# Side-chain chemistry at the interface between a minibinder and a Rhodococcus serine recombinase

The starting design is a helical minibinder of 72 residues that lays its first and third helices against a serine recombinase from Rhodococcus, on a surface formed largely by loops.

Target sequence: MNAATDRQWAVRDAVLRWLLANATEGYRSPILDADSIGETVGWAPSPLTRDEVADGSNHLYKGGYLTGVPIMGMGIPRPMLTVAGRRVARTGKSLRPESESATQNRLLKQLAEQ

Starting binder sequence: DREEAERIAEKFEKHLAKLQEATDRKDRKREAKKALKFAKKALREARKLRDKPGIRYYAYIIEFLERYLRRQ

A model of the two together, with the target as the first chain:
């Protein structure tokens, strides 16, 4: 399991969740602020950074979960959730697909039972 | 009010985008000065609204643009 990849998905989930809680419908969100977003999840080995939030916002933007004005090097600082983004955020579930480890372990178990 | 803050933020974003696209020093300096002007206005609006994320963001941007302009 890759800790950097785990953290990237945690950032994406945290940004989405924060937007659901803090954005007012009809307006772009408050600034995606790493300090504010970082208060919602324990971050190890280091605090959530501005660059990580920017990368997470770019990922959500490309995935169709938010809109806004991209600013090179800063992601989308004041996004709006799309309909899809609000729907997914309301589920409370992680955006991360089933882990490759879990899939691989399931397949190995199935093969062992043959 | 939120509408005024939104209008100012849009002007800031416009001039920051123009700064990123500029190809010569004179245009970069002009757009950086304009982006700085609107960043200062945006910080004032963020303070009125008690928008802590906005305060931190625009304070950071102001420091960056002031440093950038001193080097030009």

On binder helix 1, Glu6 and Glu13 form salt bridges with target Arg28 and Arg78, while the binder's Leu16 and Gln20 meet target Ile71 and Met72, respectively. On helix 3, Pro53 and Arg56 face an acidic patch around target Asp33 and Asp35. Further along, binder Tyr57 rests on target Ile31 and Pro77, binder Tyr60 on target Arg50, and binder Ile61 on target Met74.

All structures and outcomes described here are computed predictions, plausible but untested by experiment. Each round makes one or more replacements in the baseline, the best design up to that point, and is judged against it.

## The target-facing sides of helices 1 and 3

Round 1 applies p.Tyr60Arg to the helix 3 tyrosine that lies against target Arg50. The variant comes out behind in the prediction and is set aside. The model cannot place it reliably on the target, although repulsion between the new arginine and Arg50 is a plausible cause.

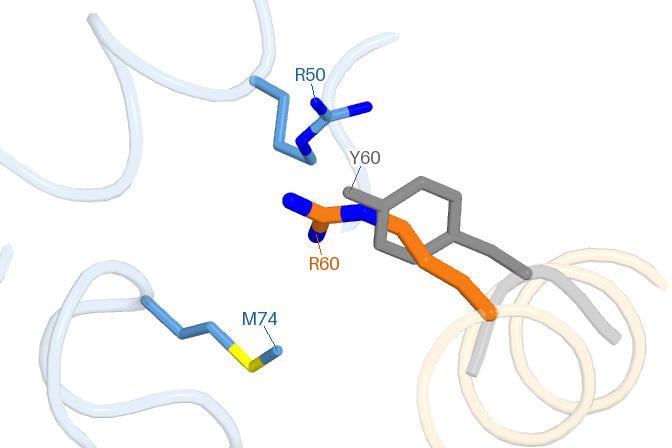
Replacement p.Tyr60Arg near target Arg50 and Met74, with the old side chain in gray, the new one in orange and target residues in blue. Only one of the repeated predictions is pictured each time, with dashes for its possible hydrogen bonds; some don't hold up in repeat predictions, and the text doesn't count them.

Round 2 combines p.Glu10Asp and p.Leu16Glu on helix 1, where Glu10 only grazes target Arg28 and Arg78 and Leu16 rests on target Ile71. Predicted binding is greatly improved, and both replacements enter the baseline. Asp10 forms a salt bridge with Arg28, while Glu16 keeps the Ile71 contact and hydrogen-bonds to the backbone of target Met72. Binder Gln20 shifts its hydrogen bond from that backbone to the backbone of target Pro70, and binder Phe12 now meets Ile71. Better charge pairing and a closer fit to the loop may both contribute, but neither replacement can be credited alone.

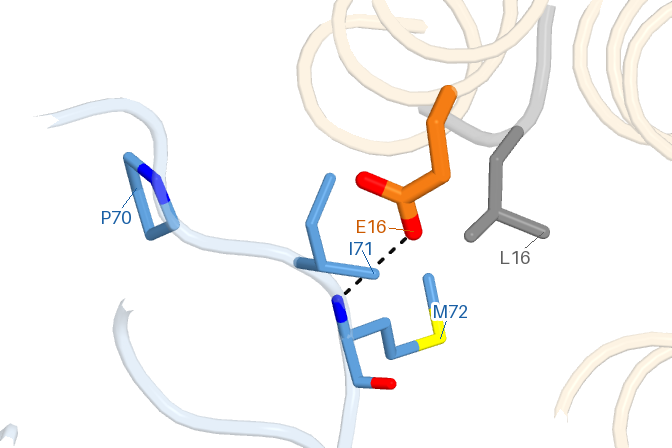
Replacement p.Leu16Glu beside target Pro70, Ile71 and Met72.

In round 3, p.Tyr57Phe removes the hydroxyl from a helix 3 ring that now touches target Ile31, Met74 and Pro77. The replacement is predicted to be helpful and is carried forward. Phenylalanine keeps the same partners, while binder Ala9 gains contact with target Arg78 and binder Pro53 with target Ile31. This nonpolar patch probably suits a ring that has no polar group to bury.

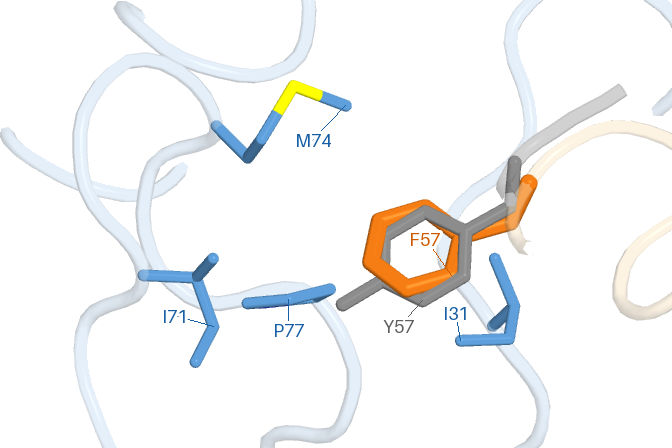
Replacement p.Tyr57Phe among target Ile31, Ile71, Met74 and Pro77.

Round 4 repeats p.Tyr60Arg in the updated baseline, where the tyrosine lies on both Arg50 and Met74 of the target. Predicted binding is sharply reduced, so Tyr60 stays. The arginine still reaches both residues but brings its positive charge close to Arg50, a cost that the retained packing apparently cannot offset.

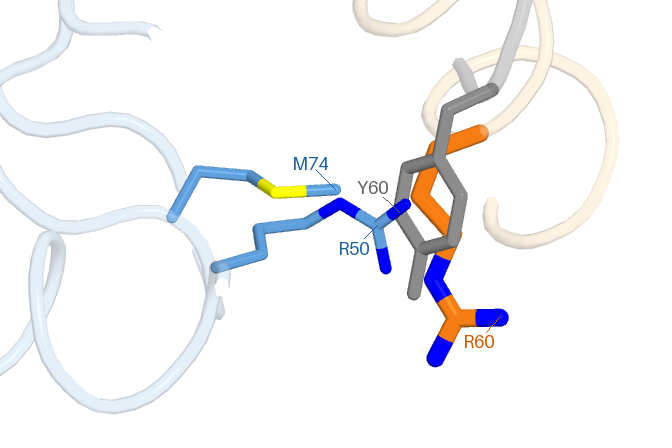
Replacement p.Tyr60Arg with target Arg50 and Met74.

Round 5 introduces p.Ala9Val on helix 1, where alanine sits against target Arg78. The change is predicted to be harmful and is dropped. Valine makes only marginal contact with Arg78, which loses its salt bridges to binder Asp10 and Glu13 and pairs with binder Glu6 instead. The branched side chain may disturb the position of this arginine.

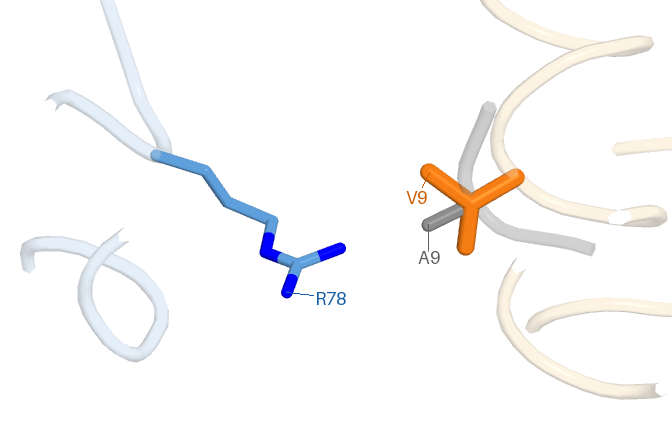
Replacement p.Ala9Val next to target Arg78.

## The target's acidic patch and Ile71 loop

Round 6 pairs p.Glu16Thr with p.Pro53Asp. In the baseline, Glu16 contacts target Ile71 and the Met72 backbone, and Pro53 rests on target Ile31 and Asp33. The pair falls far behind in the prediction. Thr16 keeps only the Ile71 contact, while Asp53 hydrogen-bonds to target Ser36 but leaves Ile31 and sits close to the negative Asp33. Repulsion is a likely contributor, though the two effects are not separated.

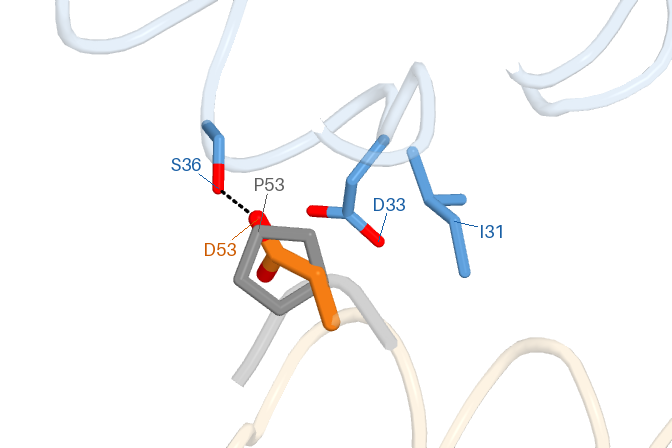
Replacement p.Pro53Asp near target Ile31, Asp33 and Ser36.

With p.Arg56Tyr, round 7 alters the helix 3 arginine that forms salt bridges with target Asp33 and Asp35. Predicted binding is reduced, and the baseline stands. Tyrosine finds no stable partner on the target, presumably because a neutral ring cannot reproduce the attraction between arginine and carboxylates.

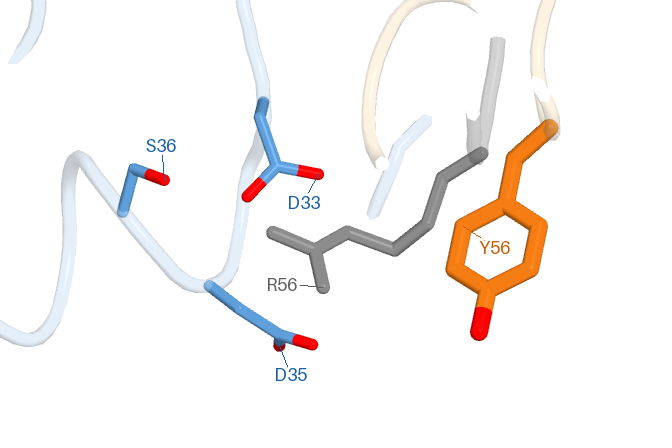
Replacement p.Arg56Tyr with target Asp33, Asp35 and Ser36.

Round 8 makes p.Glu16Trp, at the glutamate that lies on target Ile71 and bonds to the Met72 backbone. In the prediction, this design trails the baseline. Tryptophan retains the packing without the hydrogen bond. The missing bond is one possible explanation, but the bulky ring may simply fit less well beside the loop.

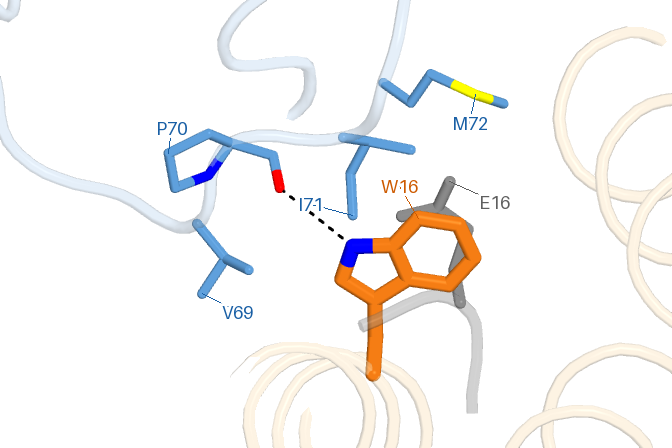
Replacement p.Glu16Trp along target Val69, Pro70, Ile71 and Met72.

## The charged contacts of both helices

Round 9 tests p.Glu13Ser on helix 1. Glu13 pairs with target Arg28 and Arg78 and also lies against target Val69 and Ile71. The replacement is predicted to be very harmful and is not kept. Serine holds no lasting contact, and Arg78 also parts from binder Ala9 and Asp10. The reach and charge of glutamate therefore seem to organize the surrounding interactions.

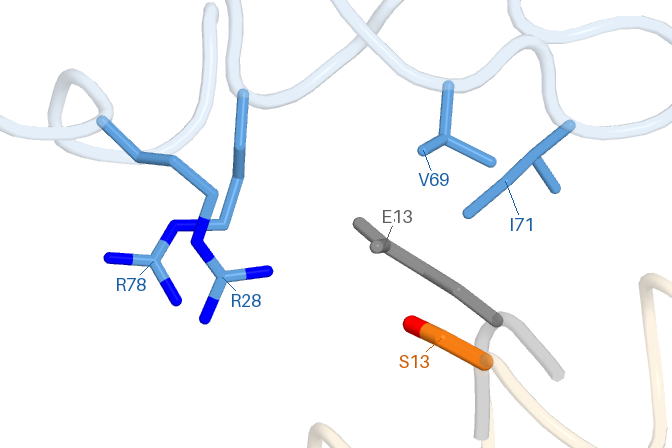
Replacement p.Glu13Ser with target Arg28, Val69, Ile71 and Arg78.

In round 10, p.Arg56Phe again exchanges the arginine paired with target Asp33 and Asp35. The prediction places the variant behind the baseline. Like tyrosine, phenylalanine fails to engage the target steadily, and binder Glu16 and Gln20 lose contacts with target Met72. The agreement between the two rings suggests that this position depends on positive charge.

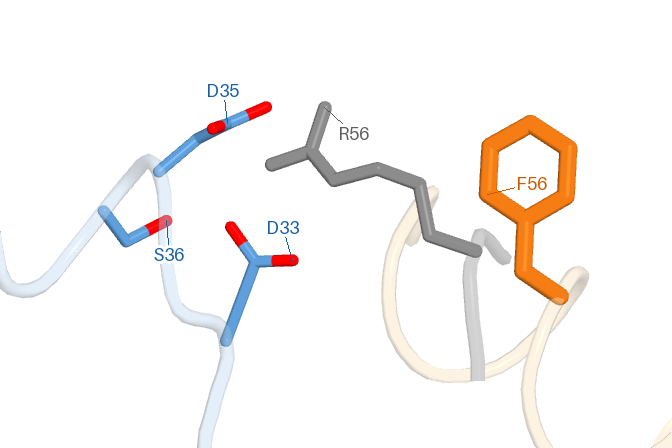
Replacement p.Arg56Phe near target Asp33, Asp35 and Ser36.

Round 11 joins p.Asp10Arg to p.Arg56Gln. In the baseline, Asp10 bridges target Arg28 and Arg78, and Arg56 bridges target Asp33 and Asp35. Predicted binding falls steeply, and neither replacement is retained. No dependable bound arrangement emerges. Reversing a charge beside the arginines and removing one beside the aspartates could each be costly, but their shares are unknown.

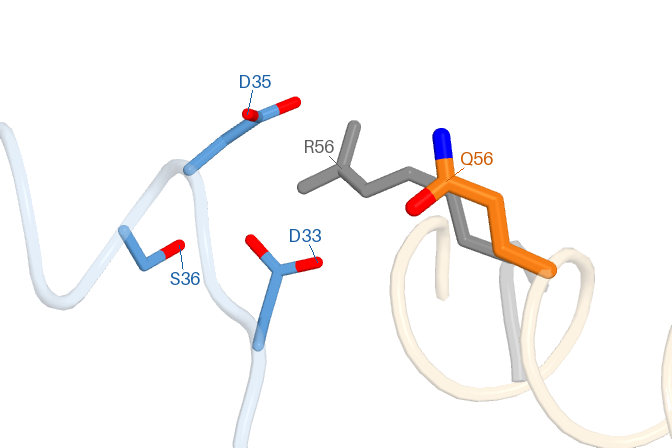
Replacement p.Arg56Gln beside target Asp33, Asp35 and Ser36.

Round 12 combines p.Glu6Phe, at a helix 1 glutamate that now just brushes target Arg78, with p.Pro53Asp, at the proline on target Ile31 and Asp33. Together they are predicted to be strongly harmful. The binder's position becomes uncertain, so new contacts cannot be read. An aspartate near Asp33 is again suspect, although the phenylalanine may also contribute.

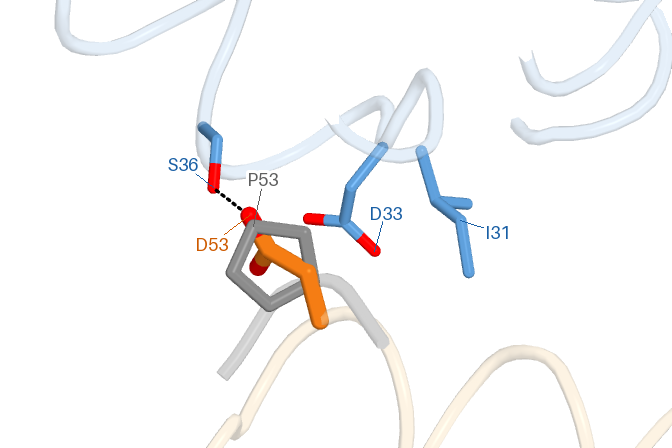
Replacement p.Pro53Asp with target Ile31, Asp33 and Ser36.

Round 13 applies p.Asp10Glu and p.Tyr60Arg, changing the aspartate paired with target Arg28 and Arg78 and the ring lying on target Arg50 and Met74. This design comes out far behind in the prediction. Glu10 scarcely meets Arg28 and forms no salt bridge, while Arg60 again approaches the like charge of Arg50. Since p.Tyr60Arg alone gives a large predicted loss, the cost of the longer acid remains unresolved.

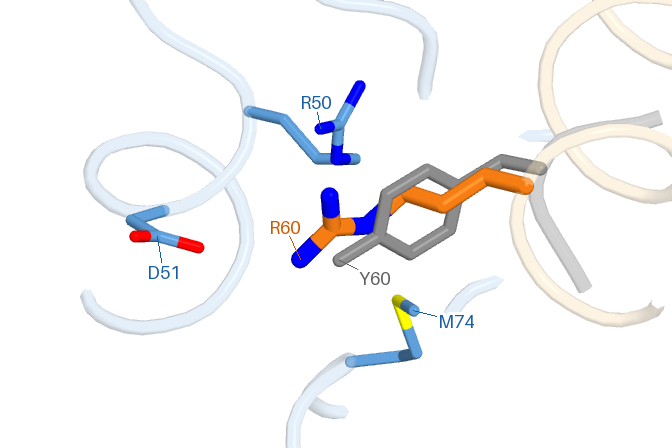
Replacement p.Tyr60Arg near target Arg50, Asp51 and Met74.

## Packing around target Ile31, Met72 and Met74

Round 14 introduces p.Pro53Leu, where proline touches target Ile31 and Asp33. Predicted binding is greatly reduced, and the proline remains. The model yields no trustworthy complex, so contacts cannot explain the loss. Because leucine adds no charge, the result suggests that proline's compact shape or constrained backbone matters near the start of helix 3.

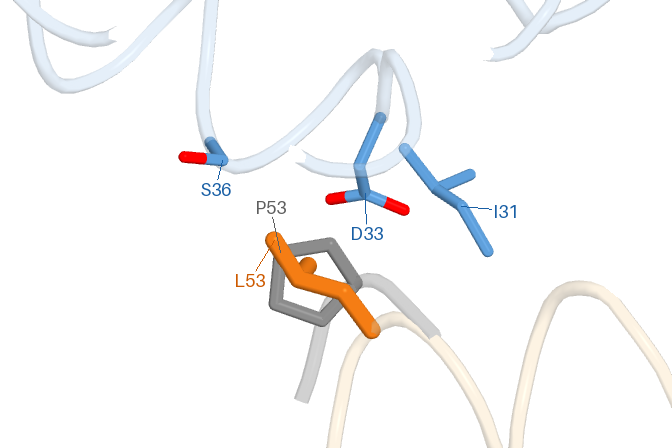
Replacement p.Pro53Leu beside target Ile31, Asp33 and Ser36.

In round 15, p.Phe57Ile changes the ring seated on target Ile31, Met74 and Pro77. The variant lands well behind the baseline in the prediction, a large loss that leaves its placement unresolved. Hydrophobicity alone seems insufficient here, as branched isoleucine probably cannot cover the surface that phenylalanine and tyrosine both span.

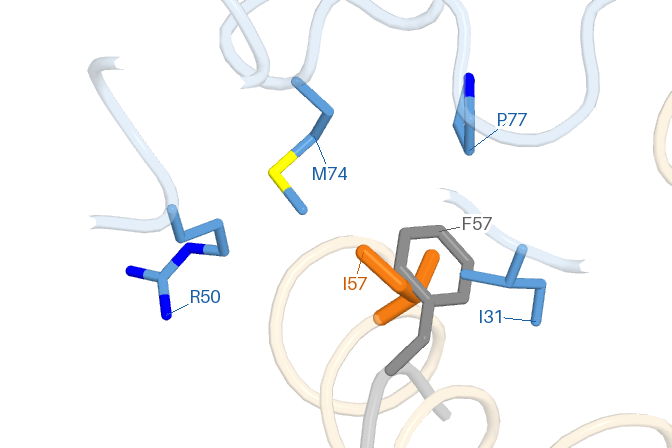
Replacement p.Phe57Ile among target Ile31, Arg50, Met74 and Pro77.

Round 16 makes p.Glu16Pro, removing the glutamate that contacts target Ile71 and hydrogen-bonds to the Met72 backbone. The replacement is predicted to be harmless but of no clear benefit, so Glu16 stays. Proline touches Ile71 without the hydrogen bond, and it is tolerated despite its tendency to disrupt helices. That bond thus appears dispensable, which makes bulk the likelier difficulty with tryptophan.

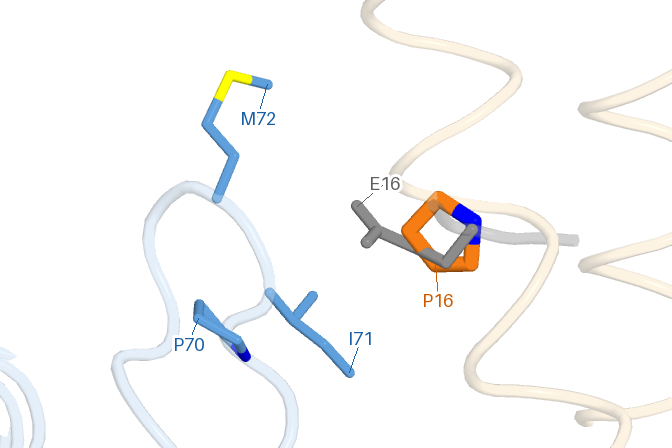
Replacement p.Glu16Pro along target Pro70, Ile71 and Met72.

One helical turn further on, round 17 applies p.Gln20Met to the glutamine resting on target Met72. A large reduction in predicted binding follows, and the baseline is kept. Without a reliable complex the cause is uncertain, but methionine lacks the amide through which glutamine bonds to this loop's backbone in other modelled designs.

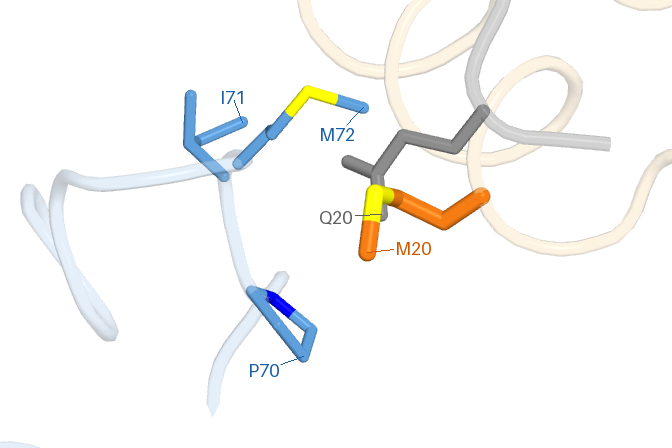
Replacement p.Gln20Met with target Pro70, Ile71 and Met72.

Round 18 tests p.Ile61Ala on helix 3, where isoleucine makes only glancing contact with target Met74. The variant comes out ahead in the prediction and becomes the baseline. Although smaller, alanine settles against Met74. New packing also appears between binder Glu13, Leu19 and Tyr58 and target Arg78, Met72 and Ile31, respectively, while binder Pro53 leaves Ile31. Removing bulk probably lets both helices seat more closely.

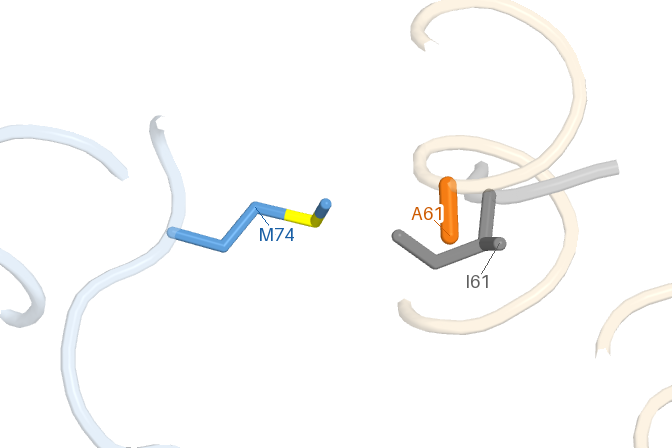
Replacement p.Ile61Ala next to target Met74.

Round 19 moves to helix 2 with p.Arg44Gln, at an arginine that has no persistent contact with the target. Predicted binding is essentially unchanged, and the replacement is not adopted. Glutamine likewise finds no partner, as expected for a position away from the interface.

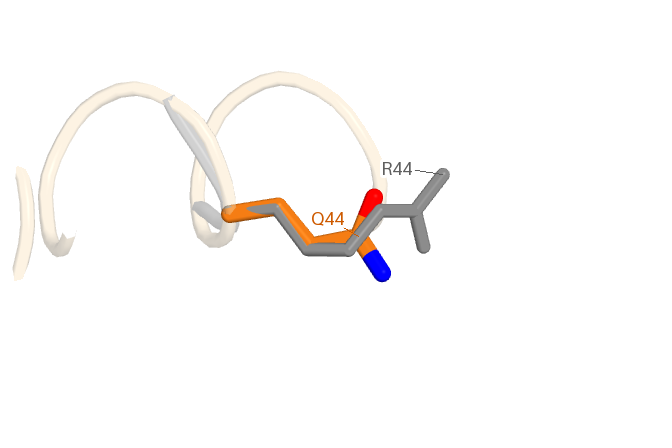
Replacement p.Arg44Gln, with no target residue near enough to be drawn.

## The interface as a whole

The best design is that of round 18, which carries p.Glu10Asp, p.Leu16Glu, p.Tyr57Phe and p.Ile61Ala. It comes out far ahead of the starting design in the prediction, and its interface is modelled with confidence.

Final binder sequence: DREEAERIADKFEKHEAKLQEATDRKDRKREAKKALKFAKKALREARKLRDKPGIRFYAYAIEFLERYLRRQ

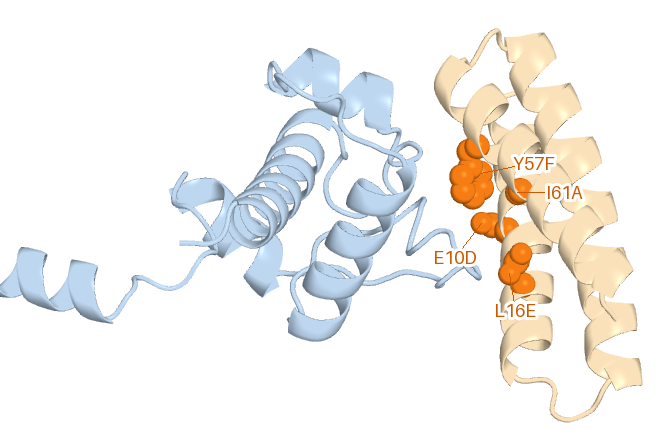
The final complex, with the target in pale blue, the binder in pale orange and side chains that differ from the start as orange spheres.

The predictions favor a binder that complements two oppositely charged patches and packs closely on the nonpolar loop residues. On helix 1, target Arg28 and Arg78 are best met by glutamate at position 13, supported by a small alanine at 9 and probably by aspartate at 10. Along the target's Ile71 loop, glutamine is preferred to methionine at binder position 20, while position 16 accepts glutamate or proline more readily than tryptophan.

On helix 3, the predictions favor proline at 53 and arginine at 56, facing the target's acidic patch. Phenylalanine at 57 covers target Ile31, Met74 and Pro77, tyrosine at 60 lies on target Arg50 and Met74, and alanine at 61 appears to leave room for Met74. Binder Phe64 and Tyr68 add packing on target Met72, though neither is tested by replacement. The changes to avoid, according to the model, are placing like charges beside target Arg50 or Asp33, removing the charge at binder position 13 or 56, losing the ring at 53 or 57, and adding bulk at 9 or 61.